Engineer: A helical phenylalanine, ringed by binder side chains, marks this site on a DprA winged helix domain-containing protein from an Acidobacteriota bacterium.

The target is: MRLALTPETGAESPGAQTASLFQEPSLSPHEKKIYKVLKADEAMHLDEIIEKLELELSSSEIFAAMFELELAGKVKQRPGKNFVRSFSLTCF

The starting antibody Fv is: VH: EVQLQQSGPELVKPGASVKMSCKASGYTLTEDFAHWVKQKPGQGLEWIGFIVSLFDFIKYNEKFKGKATLTSDKSSSTAYMELSSLTSKDSAVYYCARLPFQNLGVIYWGQGTTLTVSS VL: DVLMTQTPLSLPVSLGDQASISCRSSQSLLSSSGSKSLEWYLQKPGQSPKLLIYKVSNRASGVPDRFSGSGSGTDFTLKISRVEAEDLGVYYCFQELHKSLTFGGGTKLEIK

Backbone model:
Amino acid sequence: MRLALTPETGAESPGAQTASLFQEPSLSPHEKKIYKVLKADEAMHLDEIIEKLELELSSSEIFAAMFELELAGKVKQRPGKNFVRSFSLTCF
Amino acid sequence: EVQLQQSGPELVKPGASVKMSCKASGYTLTEDFAHWVKQKPGQGLEWIGFIVSLFDFIKYNEKFKGKATLTSDKSSSTAYMELSSLTSKDSAVYYCARLPFQNLGVIYWGQGTTLTVSS
Amino acid sequence: DVLMTQTPLSLPVSLGDQASISCRSSQSLLSSSGSKSLEWYLQKPGQSPKLLIYKVSNRASGVPDRFSGSGSGTDFTLKISRVEAEDLGVYYCFQELHKSLTFGGGTKLEIK
Repeated sequence: MRLALTPETGAESPGAQTASLFQEPSLSPHEKKIYKVLKADEAMHLDEIIEKLELELSSSEIFAAMFELELAGKVKQRPGKNFVRSFSLTCF
Repeated sequence: EVQLQQSGPELVKPGASVKMSCKASGYTLTEDFAHWVKQKPGQGLEWIGFIVSLFDFIKYNEKFKGKATLTSDKSSSTAYMELSSLTSKDSAVYYCARLPFQNLGVIYWGQGTTLTVSS
Repeated sequence: DVLMTQTPLSLPVSLGDQASISCRSSQSLLSSSGSKSLEWYLQKPGQSPKLLIYKVSNRASGVPDRFSGSGSGTDFTLKISRVEAEDLGVYYCFQELHKSLTFGGGTKLEIK
């Protein structure tokens, strides 16, 4: 359980330590689109995710981005082809 | 390097079914799309469908719904396609092509499986 | 479905010539995110297809820089700056919108 946080691992930018923090700030544009259609606290079925994005992204783009989100721990698969946002913990 | 090995040639009678395989060798390739493509002799390429094993998702070309059934075995990195109710119109070379999620600029092709449906 | 029309159907060339192959889609392939879902494949005689270009203009690994792709919207072009014997075969464009995935009819590049 230990919460570890932030204070600090700096990126190497001599003039700018972003202690700041840590969020993973950048999702790819496709990952952002998927993340935005997902709900914060309940799962969404894969068919609904595809239906919401099929006019914007190709199948290759949707599934590649879903995989990257899952690998990064930002999305978790639940039974029955359901997906939910996952939270990264930042500690102090 | 990834190589795809498809099952060998098939000679079958009309009305039968056939199940073809497409196995990745040298590596386990389970985070990918497995596409299937038809090519009749002297003709162009026609997309049949794809399966994404990781997400249990299958998409078919409408022309092949009811003709083709796509499945996969995650533990063996093998994709399958079954063709049913065969007629001479199904005689063709069938390719599998696998596209890894990690690099959409790479696609691996199998050597093709020749199906001959003879009356 | 999205229809893909390739022209010409056959393109006879001499070695060293520049070649240009056209692909037209019945719908725009530009997504609202700016993504483009057009690929080019070469199938040499007796071989499986091989990817040349993805996302309109990106060369696949190992593809010589004499191959270039361009276009947007509904009109796309593959150019070969200096045709070599190993470039002979049939070229296919391929598009992927989520509801439709289709090949063009093919363009045969052959020696005059």

Analyst: That residue is Phe63. Target residues take no prefix, while H: and L: mark the binder's heavy and light chains, each numbered sequentially. All structures and binding effects here are computed and await experimental testing.

Engineer: Imagine the starting design with H:Phe101Trp and L:His98Tyr. How does its affinity compare?

Analyst: It is predicted to be lower. Tryptophan covers the same Phe63, Ala64 and Phe67 as phenylalanine. Tyrosine reaches Leu55 but gives up histidine's contacts with Ile50, Glu54 and Ser59, which may be the cost.

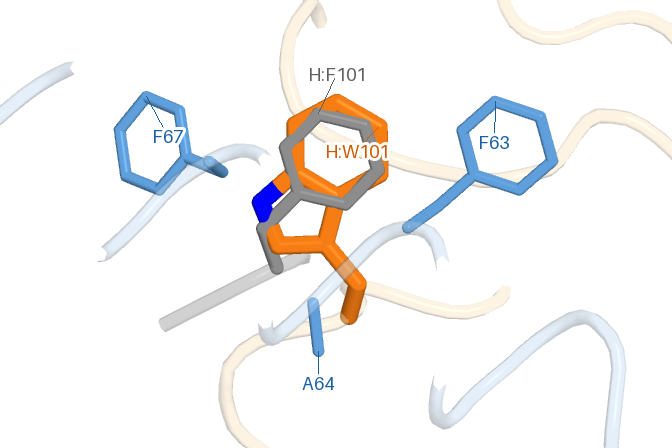
H:Phe101Trp beside Phe63, Ala64 and Phe67, with the old side chain gray, the new orange and target residues blue. Throughout, dashed lines are the polar contacts of just the one model drawn; the text follows the consensus of the predictions, so the two can differ.

Engineer: True or false: H:Leu54Arg with H:Gln102Arg strengthens binding.

Analyst: True, as predicted, and this becomes the template for further substitutions. Both positions still lie against Phe67, while H:Arg54 adds a salt bridge to Glu70 and H:Arg102 one to Glu68. Arginine's long stem and charged tip plausibly suit this acid-rimmed hydrophobic patch.

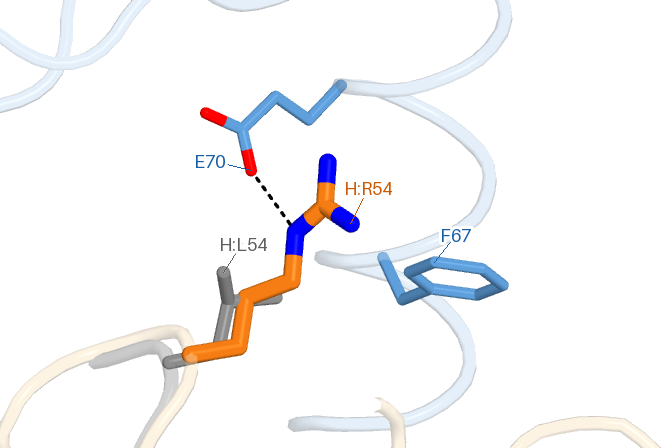
H:Leu54Arg beside target Phe67 and Glu70.

Engineer: Is a design with H:Phe33His, H:Phe55Leu, H:Asp56Leu and L:Ser35Asp stronger or weaker than the template?

Analyst: Far weaker, by prediction. H:Leu55 reaches Leu46 but leaves Met66 and Phe67, H:His33 loses Ser59, and L:Asp35 drops the hydrogen bond to Glu61, which might repel it. H:Leu56 retains the backbone bond to Lys81.

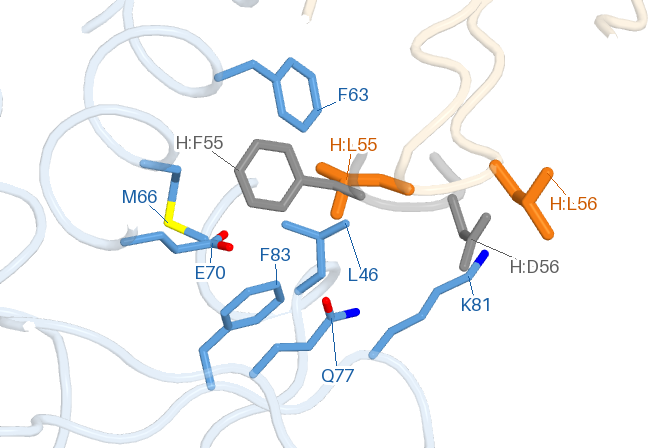
H:Phe55Leu and H:Asp56Leu near target Phe63, Met66, Lys81 and Phe83.

Engineer: Would binding be better or worse after H:Phe33Leu, H:Phe101Leu, L:His98Gln and L:Lys99Met?

Analyst: Better in the prediction, so all four enter the template. L:Met99 trades lysine's Glu54 contact for Ile50, Ser59 and Phe63, a largely hydrophobic spot suited to methionine. L:Gln98 exchanges histidine's contacts for Leu55 and a backbone bond with Glu54. H:Leu101 keeps phenylalanine's partners, and H:Leu33 keeps only Ser60. No one substitution can be credited.

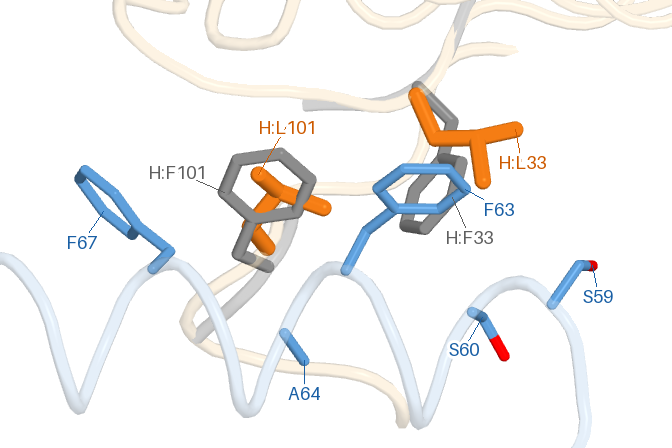
H:Phe101Leu and H:Phe33Leu near target Ser60, Phe63, Ala64 and Phe67.

Engineer: Suppose only L:Ala60Leu and L:Glu96Asp are added. How does affinity compare?

Analyst: It is expected to be comparable, so the template stays. Neither residue at L:60 has a steady target contact, and the shorter L:Asp96 still hydrogen-bonds to Ser59 and Ser60.

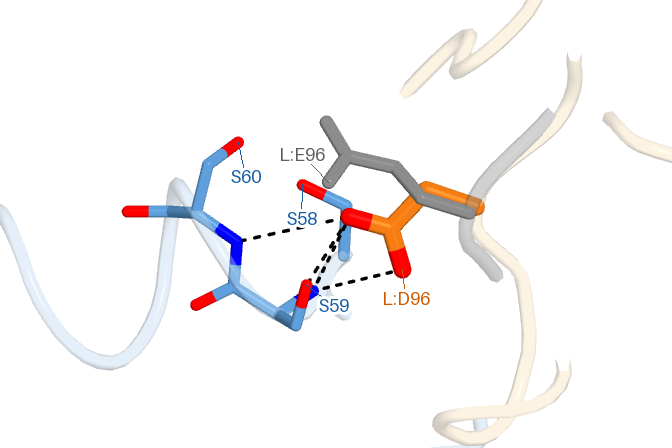
L:Glu96Asp beside target Ser58, Ser59 and Ser60.

Engineer: True or false: H:Phe50Ser, H:Asp56Asn, H:Leu104Phe and L:Ser33Val improve binding.

Analyst: False; predicted binding is much weaker. Serine removes the H:Phe50 ring from Ser59 and Phe63, probably leaving a gap, and L:Val33 loses the hydrogen bond to Glu56's backbone. H:Asn56 and H:Phe104 keep their predecessors' partners.

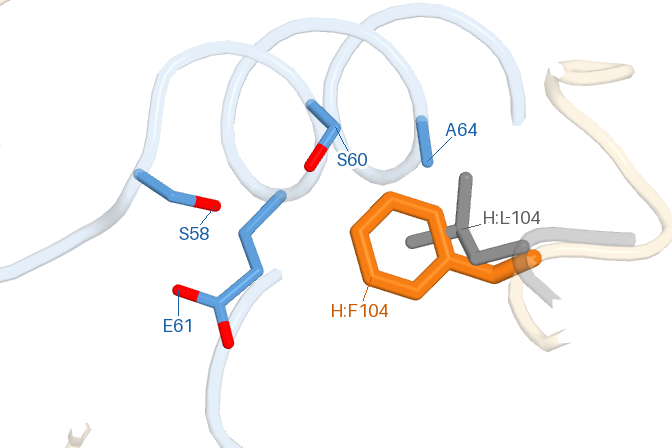
H:Leu104Phe beside target Ser60, Glu61 and Ala64.

Engineer: Stronger or weaker with H:Val52Leu, H:Phe57Ile, L:Glu96Tyr and L:Met99Thr?

Analyst: Far weaker, as modelled. L:Tyr96 loses the hydrogen bonds to Ser59 and Ser60. H:Leu52 still meets Phe63, but H:Ile57 leaves Ile50, and L:Thr99 leaves both. Polar and hydrophobic losses may each contribute.

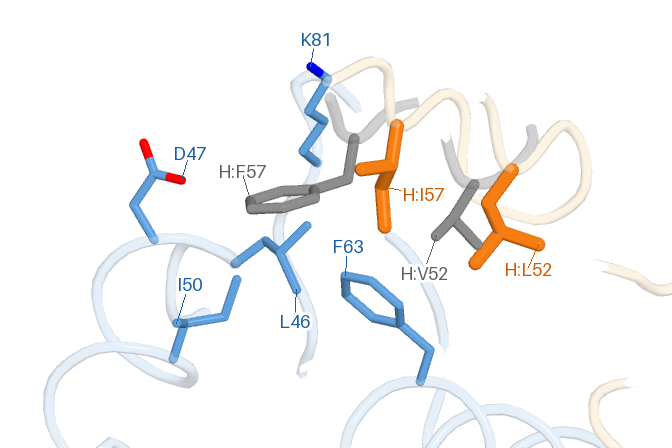
H:Phe57Ile and H:Val52Leu near target Leu46, Ile50 and Phe63.

Engineer: Better or worse after L:Ser33Asp and L:Glu96Asp?

Analyst: Neither; predicted binding is similar. L:Asp33 swaps a hydrogen bond to Glu56's backbone for a salt bridge with Lys33, perhaps an even trade. L:Asp96 holds Ser59, though here it loses Ser60.

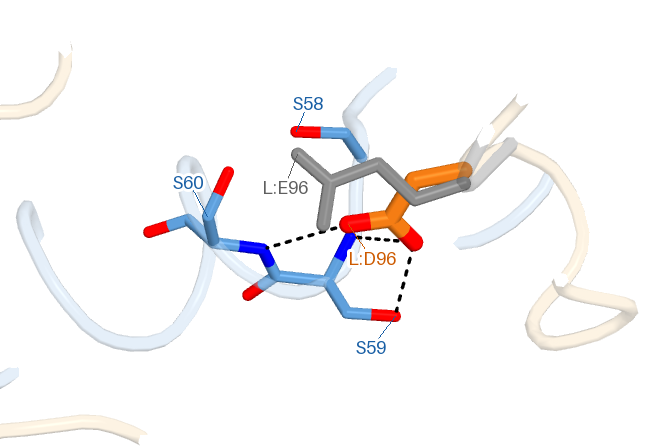
L:Glu96Asp with target Ser58, Ser59 and Ser60.

Engineer: Picture the template with H:Phe55Tyr and L:Ser31Asp. What happens to affinity?

Analyst: Computed affinity is roughly unchanged. Tyrosine keeps most of the ring's packing and adds hydrogen bonds to Glu70 and Phe67's backbone. L:Asp31 loses serine's hold on Glu56, possibly cancelling a gain.

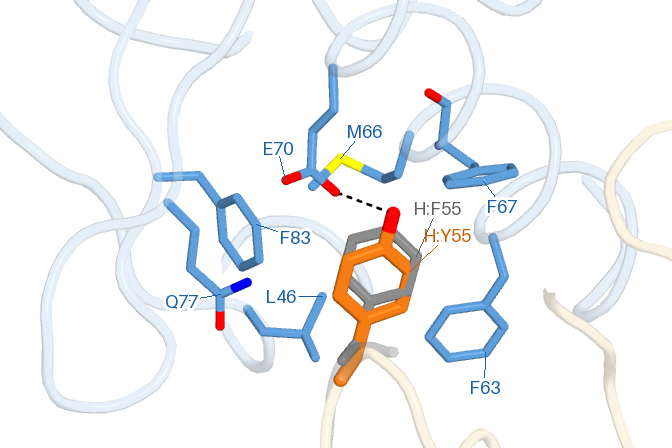
H:Phe55Tyr among target Phe63, Met66, Phe67, Glu70 and Phe83.

Engineer: True or false: H:Glu31Pro, H:Phe50Ile, H:Leu101Gly and H:Leu104Ile strengthen binding.

Analyst: False; it is predicted to weaken greatly. Glycine has no side chain to cover Phe63, Ala64 and Phe67, and both isoleucines merely graze the helix their predecessors rested on. H:Pro31 adds a Phe63 contact, apparently too little to compensate.

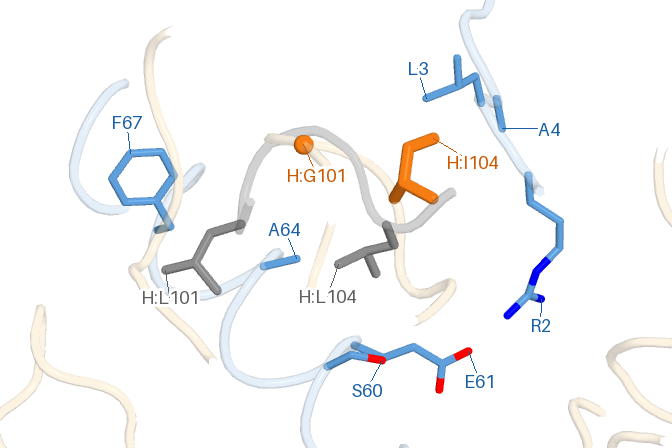
H:Leu104Ile and H:Leu101Gly near target Ser60, Glu61, Ala64 and Phe67.

Engineer: Is the design with H:Leu33Arg and L:Leu101Tyr stronger or weaker?

Analyst: Weaker, by prediction. Both gain hydrogen bonds to Ser59, and arginine also bonds to Ser60. However, H:Phe50 loses Ser59, H:Leu99 loses Ser60 and H:Leu101 loses Phe63, suggesting that the larger side chains crowd their neighbours.

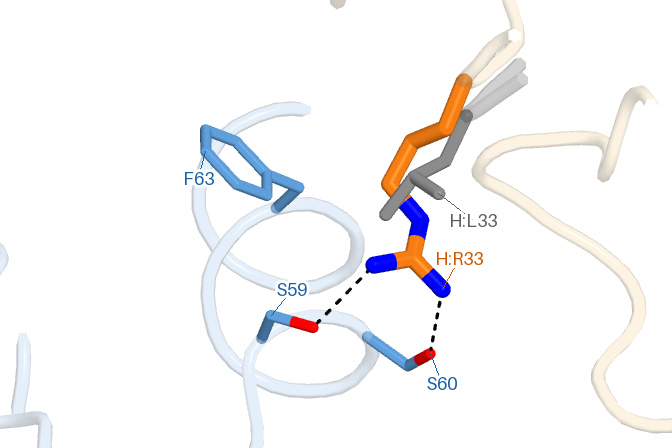
H:Leu33Arg beside target Ser59, Ser60 and Phe63.

Engineer: Would it bind better or worse with H:Asp56Trp and L:Leu97Lys?

Analyst: Neither, as modelled. Tryptophan adds Gln77 and keeps the Lys81 bond, which uses the backbone and so needs no particular side chain. L:Leu97 has only glancing contacts to lose, although L:Gln98 also loses its Glu54 bond.

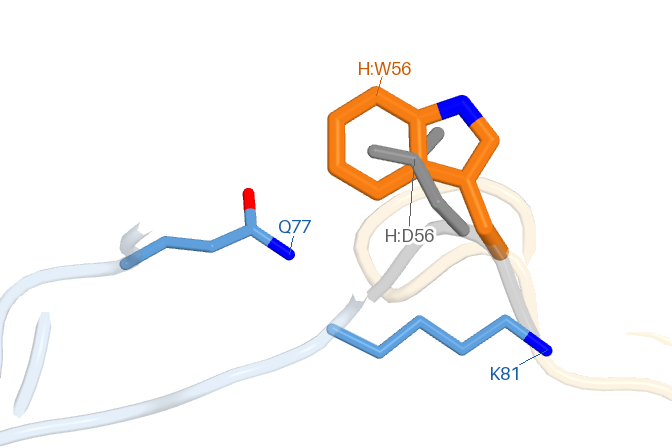
H:Asp56Trp beside target Gln77 and Lys81.

Engineer: Imagine H:Phe55Val with L:Ser35Asn. How does affinity compare?

Analyst: It is predicted to be comparable. Valine leaves Met66 and Phe67, keeps Phe63 and Phe83, and gains Leu46, while asparagine loses the Glu61 hydrogen bond. Neither that ring nor that bond seems essential.

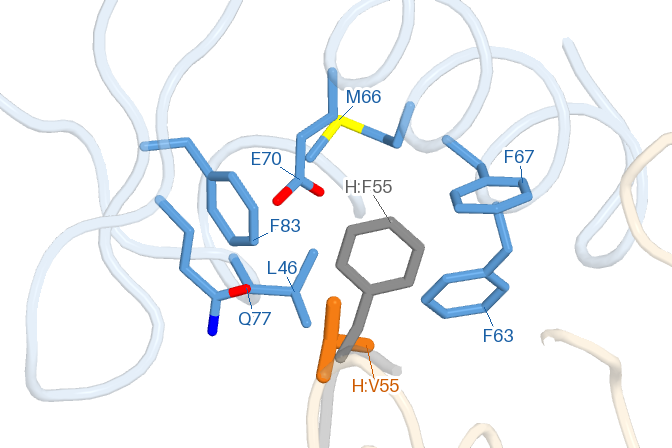
H:Phe55Val among target Leu46, Phe63, Met66, Phe67 and Phe83.

Engineer: True or false: H:Glu31Met with H:Val52Asp tightens binding.

Analyst: False; computed binding weakens. Methionine keeps Phe67 and adds Leu71, but aspartate puts a charge where valine met Phe63, and L:Met99 loses that ring. Burying an acid against Phe63 and Phe67 is the likely penalty.

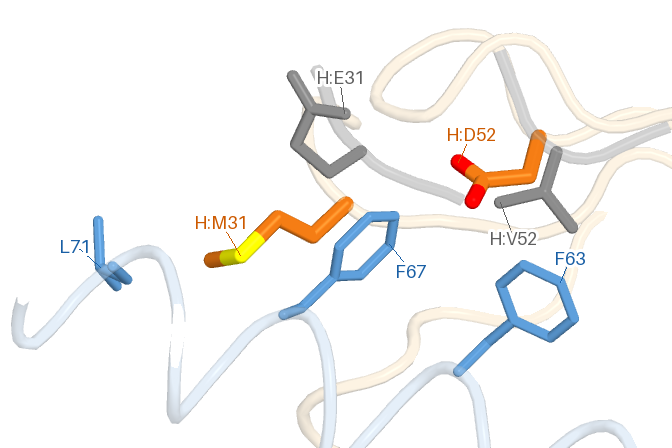
H:Glu31Met and H:Val52Asp near target Phe63, Phe67 and Leu71.

Engineer: Stronger or weaker with H:Glu31Val, H:Arg54Val, H:Phe55Leu and L:Ser33Asp?

Analyst: Much weaker, in the prediction. H:Val31 stays on Phe67, but H:Val54 only brushes it and loses the Glu70 salt bridge, while H:Leu55 and H:Leu101 both leave Phe67. L:Asp33 makes no bridge to Lys33 this time. Uncovering Phe67 from several sides may be costly.

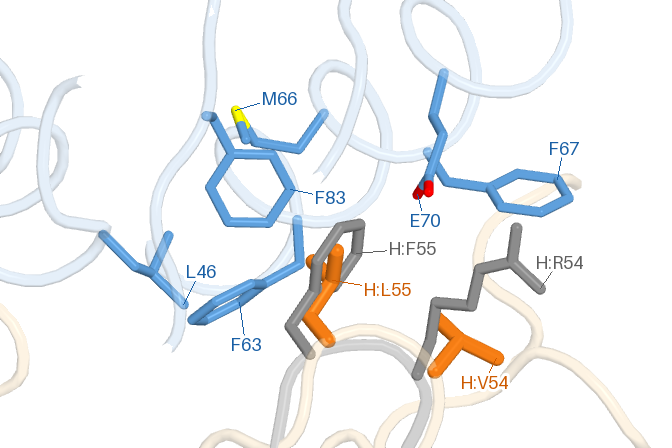
H:Phe55Leu and H:Arg54Val near target Phe63, Phe67, Glu70 and Phe83.

Engineer: Better or worse after H:Phe55Ile, H:Leu104Tyr, L:Glu96Leu and L:Leu97Val?

Analyst: Far worse, as computed. L:Leu96 cannot replace glutamate's hydrogen bonds to Ser59 and Ser60, a plausible cause that echoes L:Glu96Tyr. H:Tyr104 also leaves Glu61 and Ala64, H:Ile55 trades Met66 and Phe67 for Leu46, and L:Val97 loses only faint contacts.

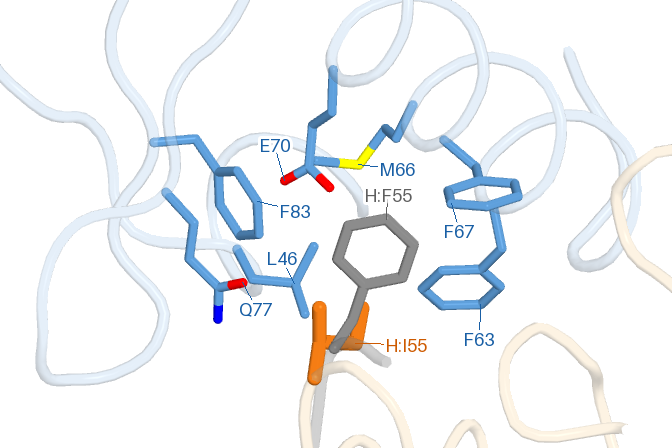
H:Phe55Ile among target Leu46, Phe63, Met66, Phe67 and Phe83.

Engineer: Suppose the only differences are H:Phe57Tyr and L:Glu96Asp. Where does affinity land?

Analyst: About level with the template, by prediction. Tyrosine preserves the ring's contacts with Leu46, Ile50 and Phe63, and aspartate again bonds to Ser59.

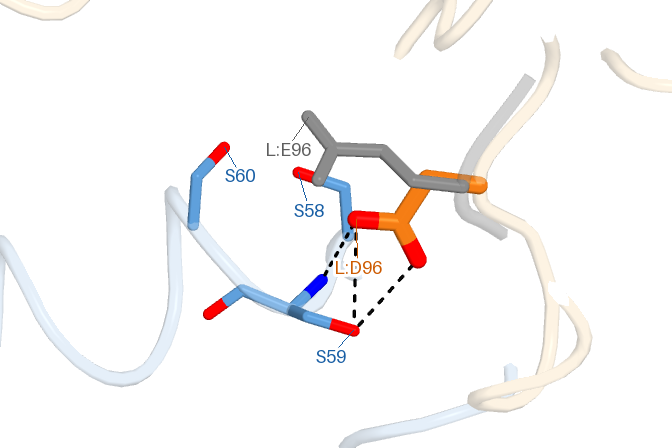
L:Glu96Asp next to target Ser58, Ser59 and Ser60.

Engineer: True or false: H:Arg54Asp with L:Ser35Gly strengthens binding.

Analyst: False; predicted binding is essentially unchanged. Aspartate keeps Phe67 but replaces the salt bridge with a like charge near Glu70, and glycine loses the Glu61 bond. The contacts don't explain this tolerance, which hints that H:Arg102 is the more useful arginine.

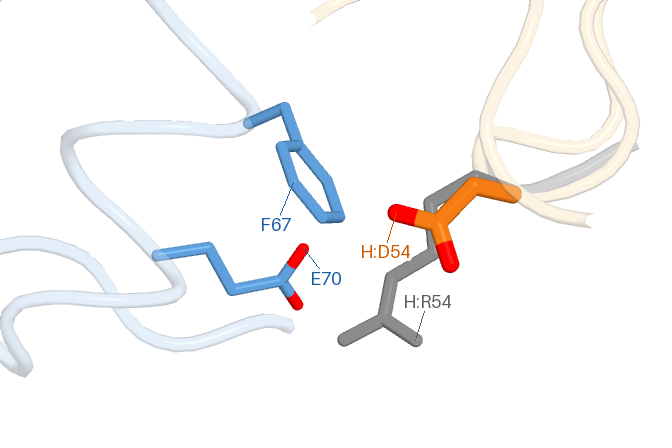
H:Arg54Asp beside target Phe67 and Glu70.

Engineer: Which design comes out best overall?

Analyst: The template carrying H:Phe33Leu, H:Leu54Arg, H:Phe101Leu, H:Gln102Arg, L:His98Gln and L:Lys99Met. It is predicted to bind far better than the start, with a confidently modelled interface.

Its sequence is: VH: EVQLQQSGPELVKPGASVKMSCKASGYTLTEDLAHWVKQKPGQGLEWIGFIVSRFDFIKYNEKFKGKATLTSDKSSSTAYMELSSLTSKDSAVYYCARLPLRNLGVIYWGQGTTLTVSS VL: DVLMTQTPLSLPVSLGDQASISCRSSQSLLSSSGSKSLEWYLQKPGQSPKLLIYKVSNRASGVPDRFSGSGSGTDFTLKISRVEAEDLGVYYCFQELQMSLTFGGGTKLEIK

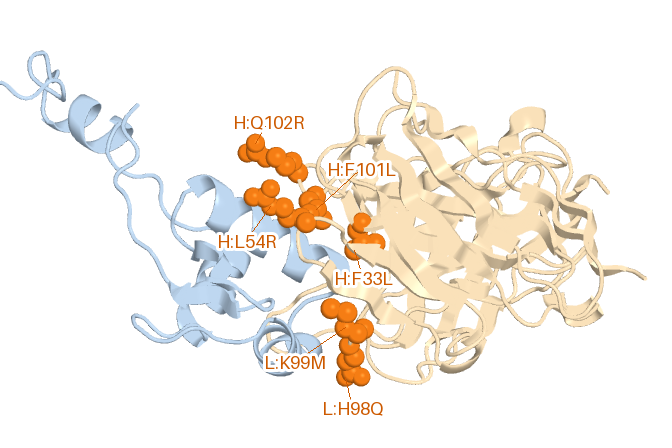
The whole final complex, with the target pale blue, the binder pale orange and side chains that differ from the start as orange spheres.

Engineer: What does this target want from a binder?

Analyst: The predictions favor hydrophobic cover over Phe63, Ala64, Phe67 and nearby Ile50, supplied by H:Phe50, H:Val52, H:Phe55, H:Phe57, H:Leu101, H:Leu104 and L:Met99. At the edges, they favor arginine at H:102 facing Glu68 and either acid at L:96 bonding to Ser59. H:54, H:55, H:56 and L:35 tolerate some variety.

Since substitutions come in groups, the warnings are inferences: avoid shrinking H:Phe50, stripping the side chain from H:101, placing an acid at H:52, crowding Ser59 and Ser60, or trading the L:96 acid for a hydrophobic or aromatic residue.